The target is the hemerythrin-like domain-containing protein from Desulfitobacterium.

Target sequence: MSHDLLKKQHTNIRQLVQEIDQEINSGNLEQKAFDLSLKISKLSGILVLHLKSEDDYLYPNLKGSANEEMRKTAQQLYSEMGTLAADFMKYKSTYMSATKIKDNIPEFQEASKKIISALTKRLDTEDRRIYQLI

Starting binder: MSKKLTKKAQKFVKKAKKLLDKYSEDADEFDEKLNEILDHANGDPVDVLEEELENVKDFTPEERELVYDAIRDIGQAKMKKLEAKQ

Backbone model:
Amino acid sequence: MSHDLLKKQHTNIRQLVQEIDQEINSGNLEQKAFDLSLKISKLSGILVLHLKSEDDYLYPNLKGSANEEMRKTAQQLYSEMGTLAADFMKYKSTYMSATKIKDNIPEFQEASKKIISALTKRLDTEDRRIYQLI
Amino acid sequence: MSKKLTKKAQKFVKKAKKLLDKYSEDADEFDEKLNEILDHANGDPVDVLEEELENVKDFTPEERELVYDAIRDIGQAKMKKLEAKQ
Repeated sequence: MSHDLLKKQHTNIRQLVQEIDQEINSGNLEQKAFDLSLKISKLSGILVLHLKSEDDYLYPNLKGSANEEMRKTAQQLYSEMGTLAADFMKYKSTYMSATKIKDNIPEFQEASKKIISALTKRLDTEDRRIYQLI
Repeated sequence: MSKKLTKKAQKFVKKAKKLLDKYSEDADEFDEKLNEILDHANGDPVDVLEEELENVKDFTPEERELVYDAIRDIGQAKMKKLEAKQ
């Protein structure tokens, strides 16, 4: 697995997360629910592939790195991956369609804020401590 | 520039479109079926009837993304027409 593919997946995930965040914050969610459900579904497909690529290839290699801070960061991210993936899959399952999003828009907004914050935090940590150095 | 679909991917998209046509009467049913088909196109067969669409294991990640985008574009256009009738 080349680092170029991982970096491309990382960029695509960040773009989708930003698009979803912007659309939620700009309002009119009754009219946007259908398109948002499709963006969340696309994010799900790319995110699952990306996390598996990191778990199978990137982080095992970094655990053997001579750089102590990189080793610690890789171990932390590896240990947190299962929880993040499970939280995202629950979120995606809860809001898989326009009908489910429209059922309770305030809860959708709150859940989205939480999952977007968690994803963004991981992406920022990876950019700052891993991808910039490799 | 968008990448071109292979003939195998084009056939998959055409099958998905035919399946969506069966749900062109009700926006809520169309919404749910489209999302099931898109989950299947992502490699998650739990949400789509397997016998109506091939699995995507033979597609590369890039092909899956192109297939997903094609089906989504078809679904968005059909949803617009369906909502305009209501």

Every structure and outcome here is a model's prediction, and none has been tested in the laboratory.

## Mutant 1

N35→Y + N42→Y + M79→Y makes the binder far less likely to bind, by the model. On the binder's second helix, Y35 trades a hydrogen bond to the backbone of target M96 for packing on target K92 and M96. Y42 likewise loses a backbone bond to target S41, while reaching target I46. Y79, on the fourth helix, keeps methionine's contact with target F34. The lost bonds may matter, but the contacts hardly explain so large a fall.

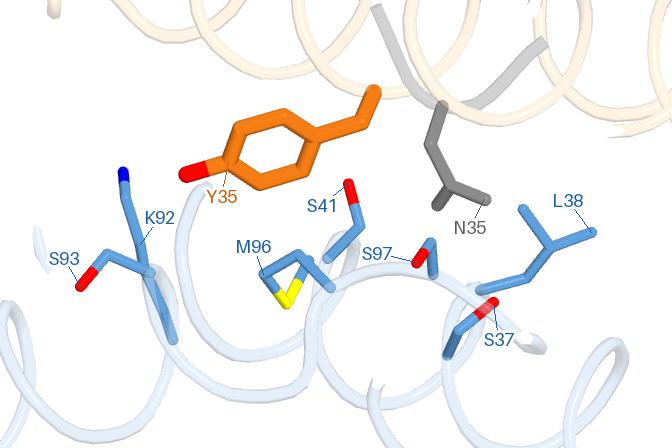
N35→Y near target K92 and M96, with the old side chain gray, the new one orange and target residues blue. These views use one predicted model apiece and draw its polar contacts as dashes; the description keeps to bonds found in a majority of the models.

## Mutant 2

E32→T + N42→T + Y68→Q underperforms the starting design badly in silico, and the model cannot place it confidently. Binder E32 only grazed the target, but Y68, on the fourth helix, lay against target S41 and K42 and made hydrogen bonds there. Glutamine can also form such bonds but lacks the broad ring, a plausible cost.

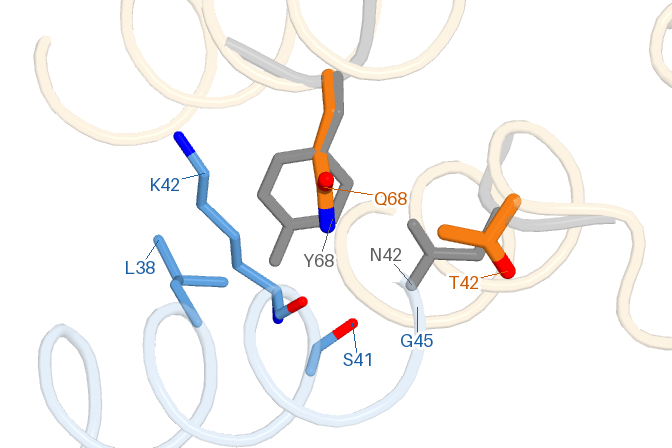
Y68→Q and N42→T overlaid on the earlier pose, by target S41, K42 and G45.

## Mutant 3

With E32→K + L38→Y + G75→K + M79→H, computed binding goes down sharply and no reliable pose emerges. Binder G75 and M79 both faced target F34, the glycine only just reaching it. A long charged lysine and a polar histidine may be poor neighbors for that nonpolar ring.

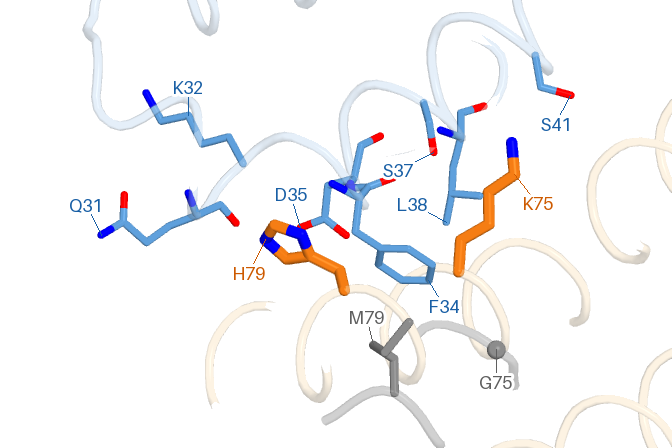
G75→K and M79→H overlaid on the earlier pose, near target F34 and D35.

## Mutant 4

D31→E + N35→F + P61→Y outperforms the start in silico and becomes the current lead. Binder F35 exchanges asparagine's backbone bond for packing across target F34, S37, L38, S41 and M96. On the fourth helix, P61 touched only target L49, whereas Y61 lies against target L5, K8, Q9 and I46 and hydrogen-bonds to N12. Binder E31 keeps its packing but loses its bonds to target T99. The rings probably help by burying more surface, though the edits were not tested separately.

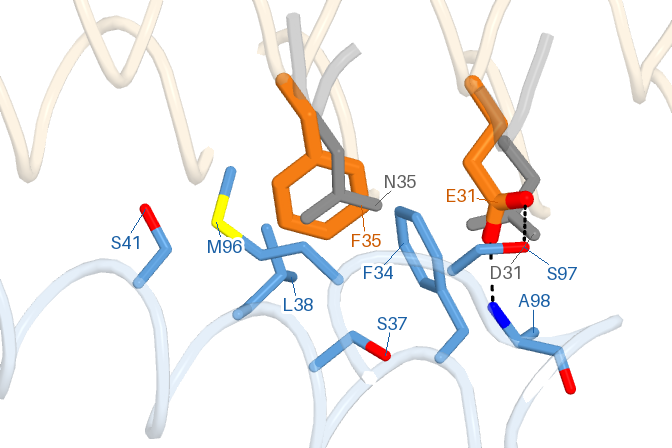
D31→E and N35→F beside target F34, L38, M96 and A98.

## Mutant 5

D39→Y + Y68→D + R72→Y is much less likely to bind than the current lead, by the model, and its position is uncertain. The edits remove binder D39's salt bridge to target K92, the ring at 68, and R72's packing on target L38. Relieving the like-charge pairing of binder R72 with target K42 might seem attractive, but any benefit is hidden here.

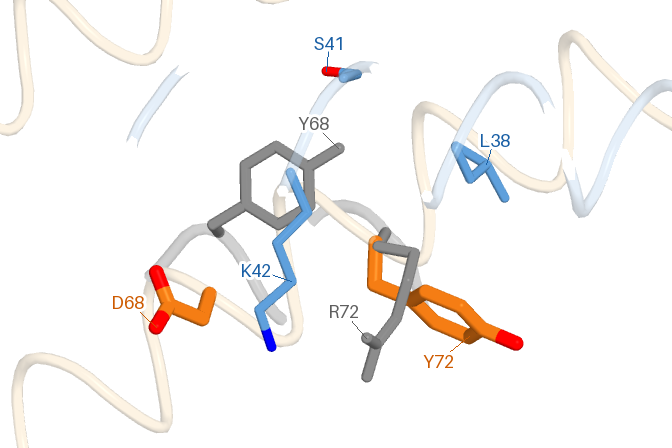
Y68→D and R72→Y overlaid on the earlier pose, by target L38, S41 and K42.

## Mutant 6

D28→S + F35→S + L38→Y sends computed binding far down. Binder S35 hydrogen-bonds to target S41 and still touches M96, but leaves most of phenylalanine's patch. Binder Y38 packs more than leucine did, against target L38, S41 and K42, while S28 loses a faint contact. The pose shifts, and new hydrogen bonds from binder D39 do not appear to compensate.

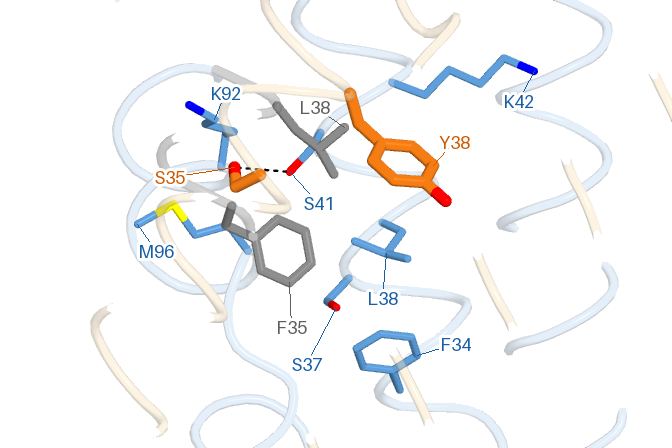
F35→S and L38→Y among target F34, L38, S41 and M96.

## Mutant 7

F35→L + N42→K + D69→Q + G75→V falls far short of the current lead in silico, with no dependable pose. Leucine keeps binder position 35 nonpolar but offers less surface. The edits also remove binder D69's salt bridge to target K42 and add a positive charge near that lysine, so electrostatics may contribute.

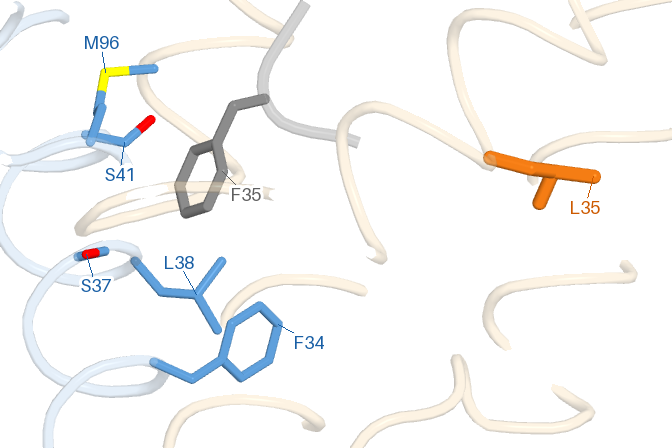
F35→L overlaid on the earlier pose, facing target F34, L38 and M96.

## Mutant 8

For L34→G + F35→K + L38→A + Y68→N, computed binding drops steeply. The model settles on no pose, but the old contacts suggest why: binder L34 and F35 covered target F34, and Y68 covered target S41 and K42. All that packing is stripped back at once, and glycine may also loosen the helix.

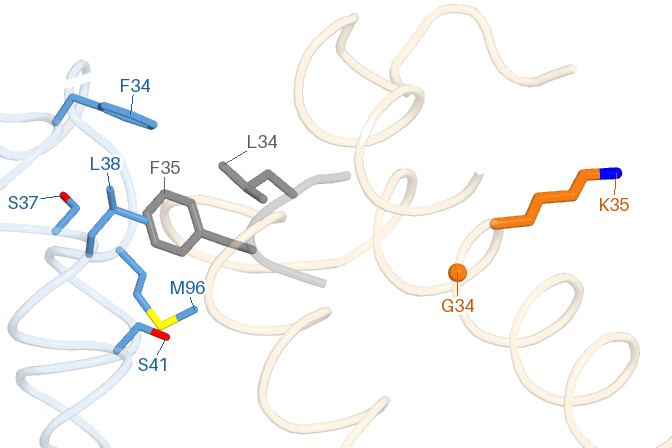
F35→K and L34→G overlaid on the earlier pose, near target F34 and L38.

## Mutant 9

E31→K + Y68→W + R72→E is far less likely to bind, by the model, which finds no convincing placement. Two binder charges are reversed: E31 had accepted a hydrogen bond from the backbone of target A98, which lysine's side chain cannot do, and R72 had packed on target L38. Tryptophan keeps a ring at 68, and its own effect cannot be separated.

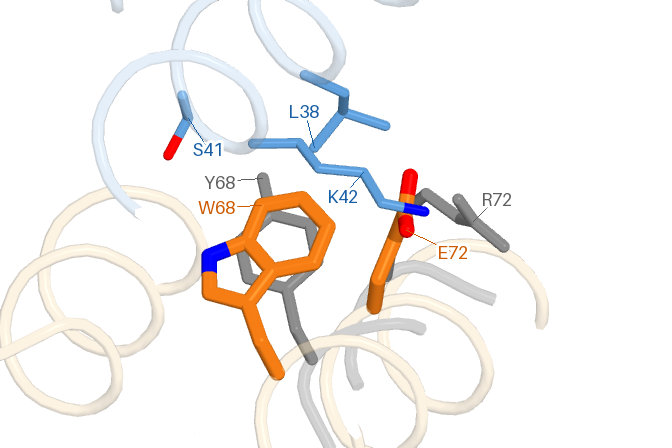
Y68→W and R72→E beside target L38, S41 and K42.

## Mutant 10

N42→R + E65→R + G75→E underperforms by a wide margin in silico and docks without confidence. In the current lead, binder N42 and E65 hydrogen-bond to target S41 and N12, respectively. Two arginines close to target K42 could be repelled, while glutamate at 75 brings charge toward target F34.

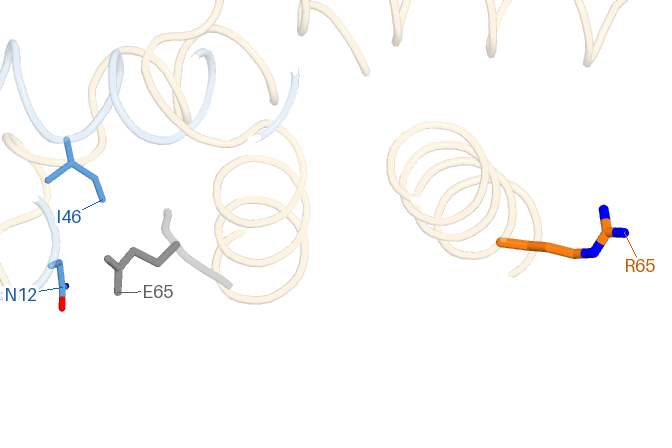
E65→R overlaid on the earlier pose, near target N12 and I46.

## Mutant 11

F35→L + Y61→L + Y68→Q lowers computed binding greatly and leaves the pose unresolved. Three of the binder's broadly packed rings go together. Leucine at 61 probably cannot span target L5 through I46 as tyrosine did, suggesting that size and shape matter as well as hydrophobicity.

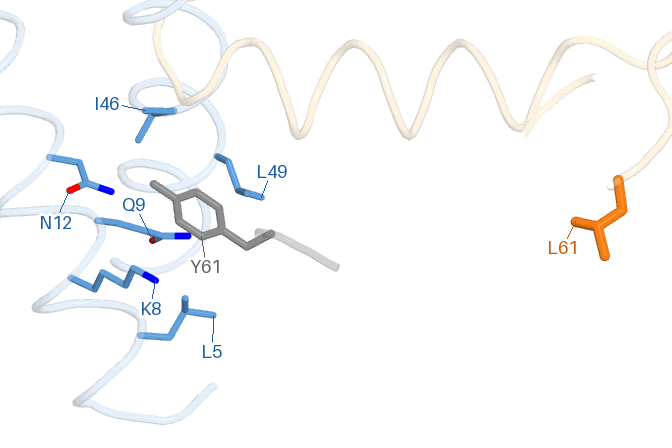
Y61→L overlaid on the earlier pose, by target L5, Q9, N12 and I46.

## Mutant 12

After E31→K + L34→V + D44→S, the binder is much less likely to bind, by the model, and has no trustworthy pose. Lysine again replaces the hydrogen-bond acceptor at 31. Valine shortens the side chain facing target F34 and suits a helix less well, while serine removes a salt bridge from the binder's loop to target K92. Any of these could contribute.

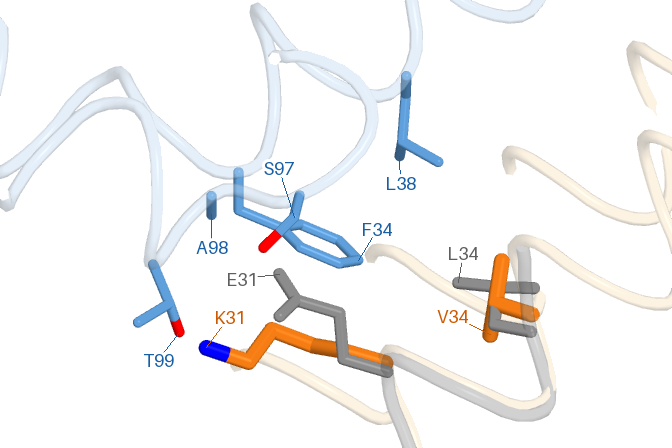
E31→K and L34→V near target F34, S97 and A98.

## Mutant 13

N42→F + E62→D + Y68→W raises computed binding, and the current lead takes on all three edits. Binder F42 gives up the backbone bond to target S41 but extends from target G45 to I46 and L49. Glycine has no side chain, which probably leaves room for a ring. Binder D62 gains a salt bridge to target K8, and E65 gains one to target K42. W68 packs on target S41 and K42 without tyrosine's hydrogen bonds, so those bonds seem dispensable, and tryptophan alone is unlikely to explain mutant 9.

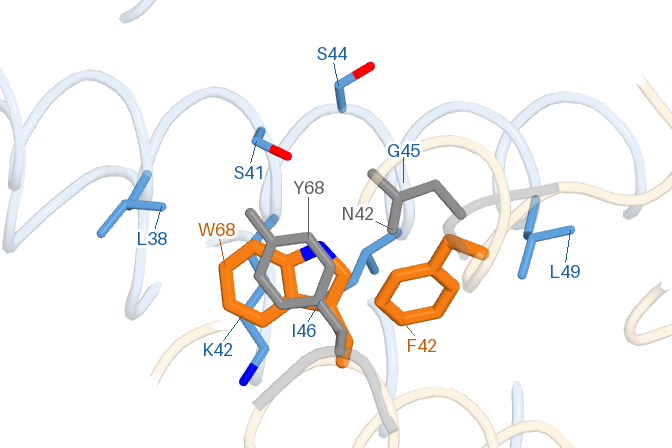
Y68→W and N42→F along target S41, K42, G45, I46 and L49.

## Mutant 14

F35→Y + L38→R + Y61→K underperforms the current lead severely in silico, with no assured placement. Lysine replaces a ring that by now also reaches target L49, and brings like charge toward target K8. Arginine adds charge near target L38. Tyrosine at binder position 35 has now appeared in two poor mutants, though never alone.

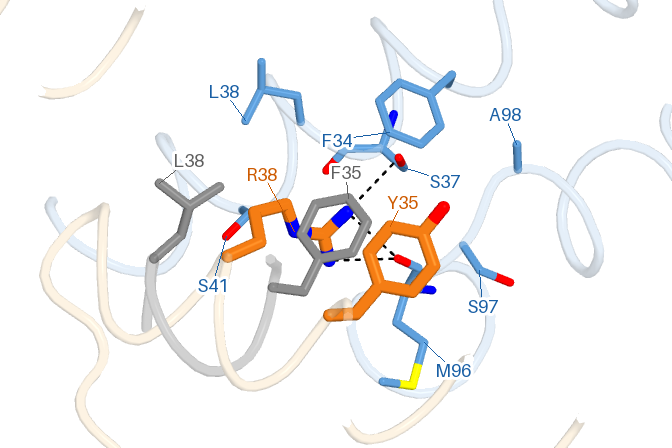
F35→Y and L38→R facing target F34, L38, S41 and M96.

## Mutant 15

Computed binding plunges with F42→K + D69→P + M79→E, and the pose becomes uncertain. Charges replace the binder's nonpolar contacts with target I46, L49 and F34. Proline removes the salt bridge from 69 to target K42 and, lacking a backbone NH, may kink the fourth helix.

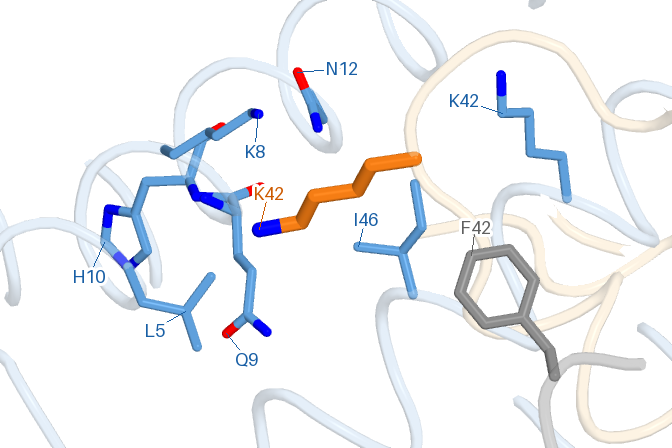
F42→K overlaid on the earlier pose, with target N12, K42 and I46.

## Mutant 16

D28→N + L38→F + G75→S is far less likely to bind, by the model. Locally, each edit adds contact: binder N28 bonds to target T99, F38 packs on target L38 and S41, and S75 meets target F34. Elsewhere, however, binder F35 loses target F34, and F42 loses target I46 and L49. The added bulk may push those rings out of place.

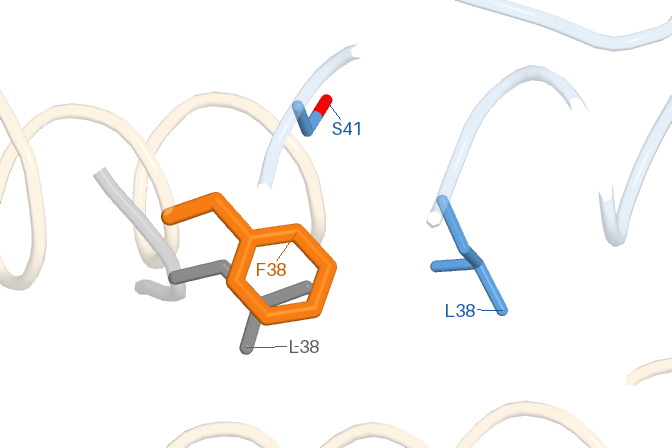
L38→F against target L38 and S41.

## Mutant 17

With K17→E + D44→I + E65→I + Q76→K, computed binding goes up, making this the current lead. Loop residue 44, which no longer had a steady partner, now packs on target V48. Binder I65 trades a hydrogen bond to target N12 and a salt bridge to K42 for packing on target K42 and I46; lysine's long carbon stem makes a reasonable nonpolar partner. Binder K76 turns a hydrogen bond with target D35 into a salt bridge. Position 17 makes no steady target contact either way. The gain belongs to the set.

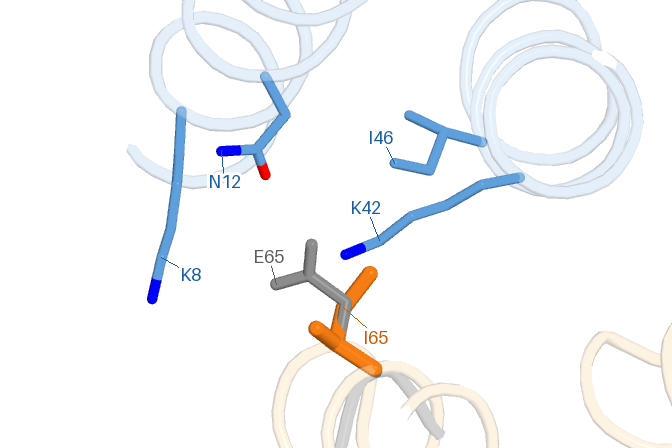
E65→I among target K8, N12, K42 and I46.

## Mutant 18

F35→D + D39→S + K76→L underperforms in silico. The binder's new D35 bonds to target S41 and takes over the salt bridge to target K92 that S39 cannot make, but the ring's packing disappears. Binder L76 adds contact with target F34 while losing the bridge to target D35. The new contacts apparently fail to repay these losses.

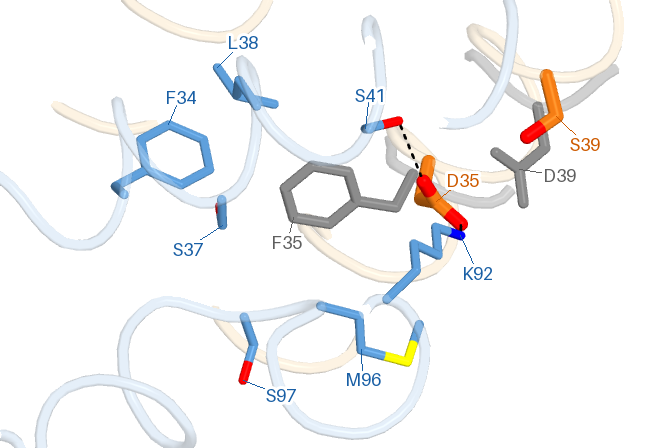
F35→D and D39→S near target S41, K92 and M96.

## Mutant 19

K4→N + Y61→F + E63→D leaves computed binding about level, so the current lead stays. Binder positions 4 and 63 have no steady target contact before or after. F61 loses the hydrogen bond to target N12 and the contact with K8, but covers much the same patch, and binder R64 gains packing on target L49. The ring seems to matter more than its hydroxyl.

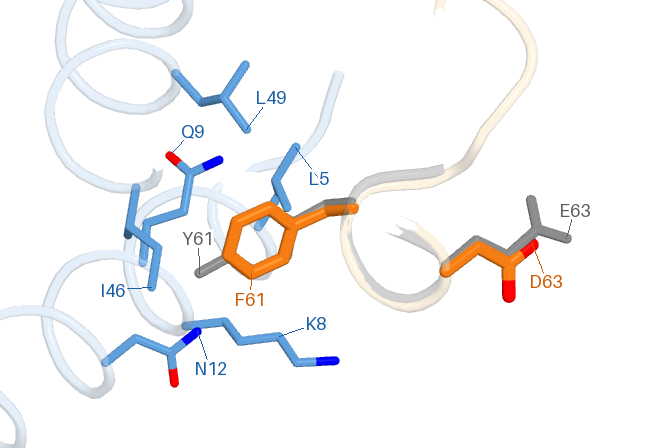
Y61→F and E63→D with target L5, Q9, N12, I46 and L49.

## What this target wants from a binder

The best design is mutant 17, which carries the edits of mutants 4 and 13 as well. It far outperforms the start in silico and has a confidently predicted interface.

Final binder: MSKKLTKKAQKFVKKAEKLLDKYSEDADEFEEKLFEILDHAFGIPVDVLEEELENVKDFTYDERILVWDAIRDIGKAKMKKLEAKQ

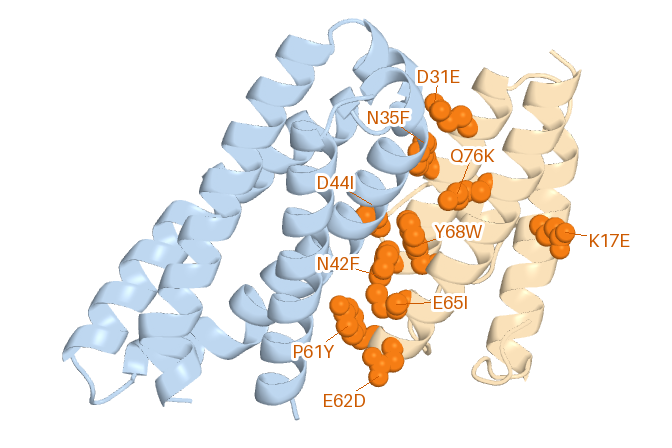
The final complex, with the target pale blue, the binder pale orange and side chains changed from the start as orange spheres.

The predictions favor aromatic side chains at four binder positions: phenylalanine at 35 over target F34, L38 and M96; phenylalanine at 42 over target G45, I46 and L49; tyrosine or phenylalanine at 61 over target L5, Q9 and I46; and tryptophan or tyrosine at 68 over target S41 and K42. Binder L34, I44, I65 and M79 extend this nonpolar surface.

Around it, they favor complementary charges: aspartates at binder 39, 62 and 69 for target K92, K8 and K42, and lysine at 76 for target D35. Both mutants with lysine at 31 fare badly, so an acid there is the safer choice.

The predictions argue against replacing the rings with small or charged residues, putting positive charge at binder 42 or 65, and enlarging binder 38 or 75. Because every mutant combines edits, these preferences are inferred from patterns rather than established one position at a time.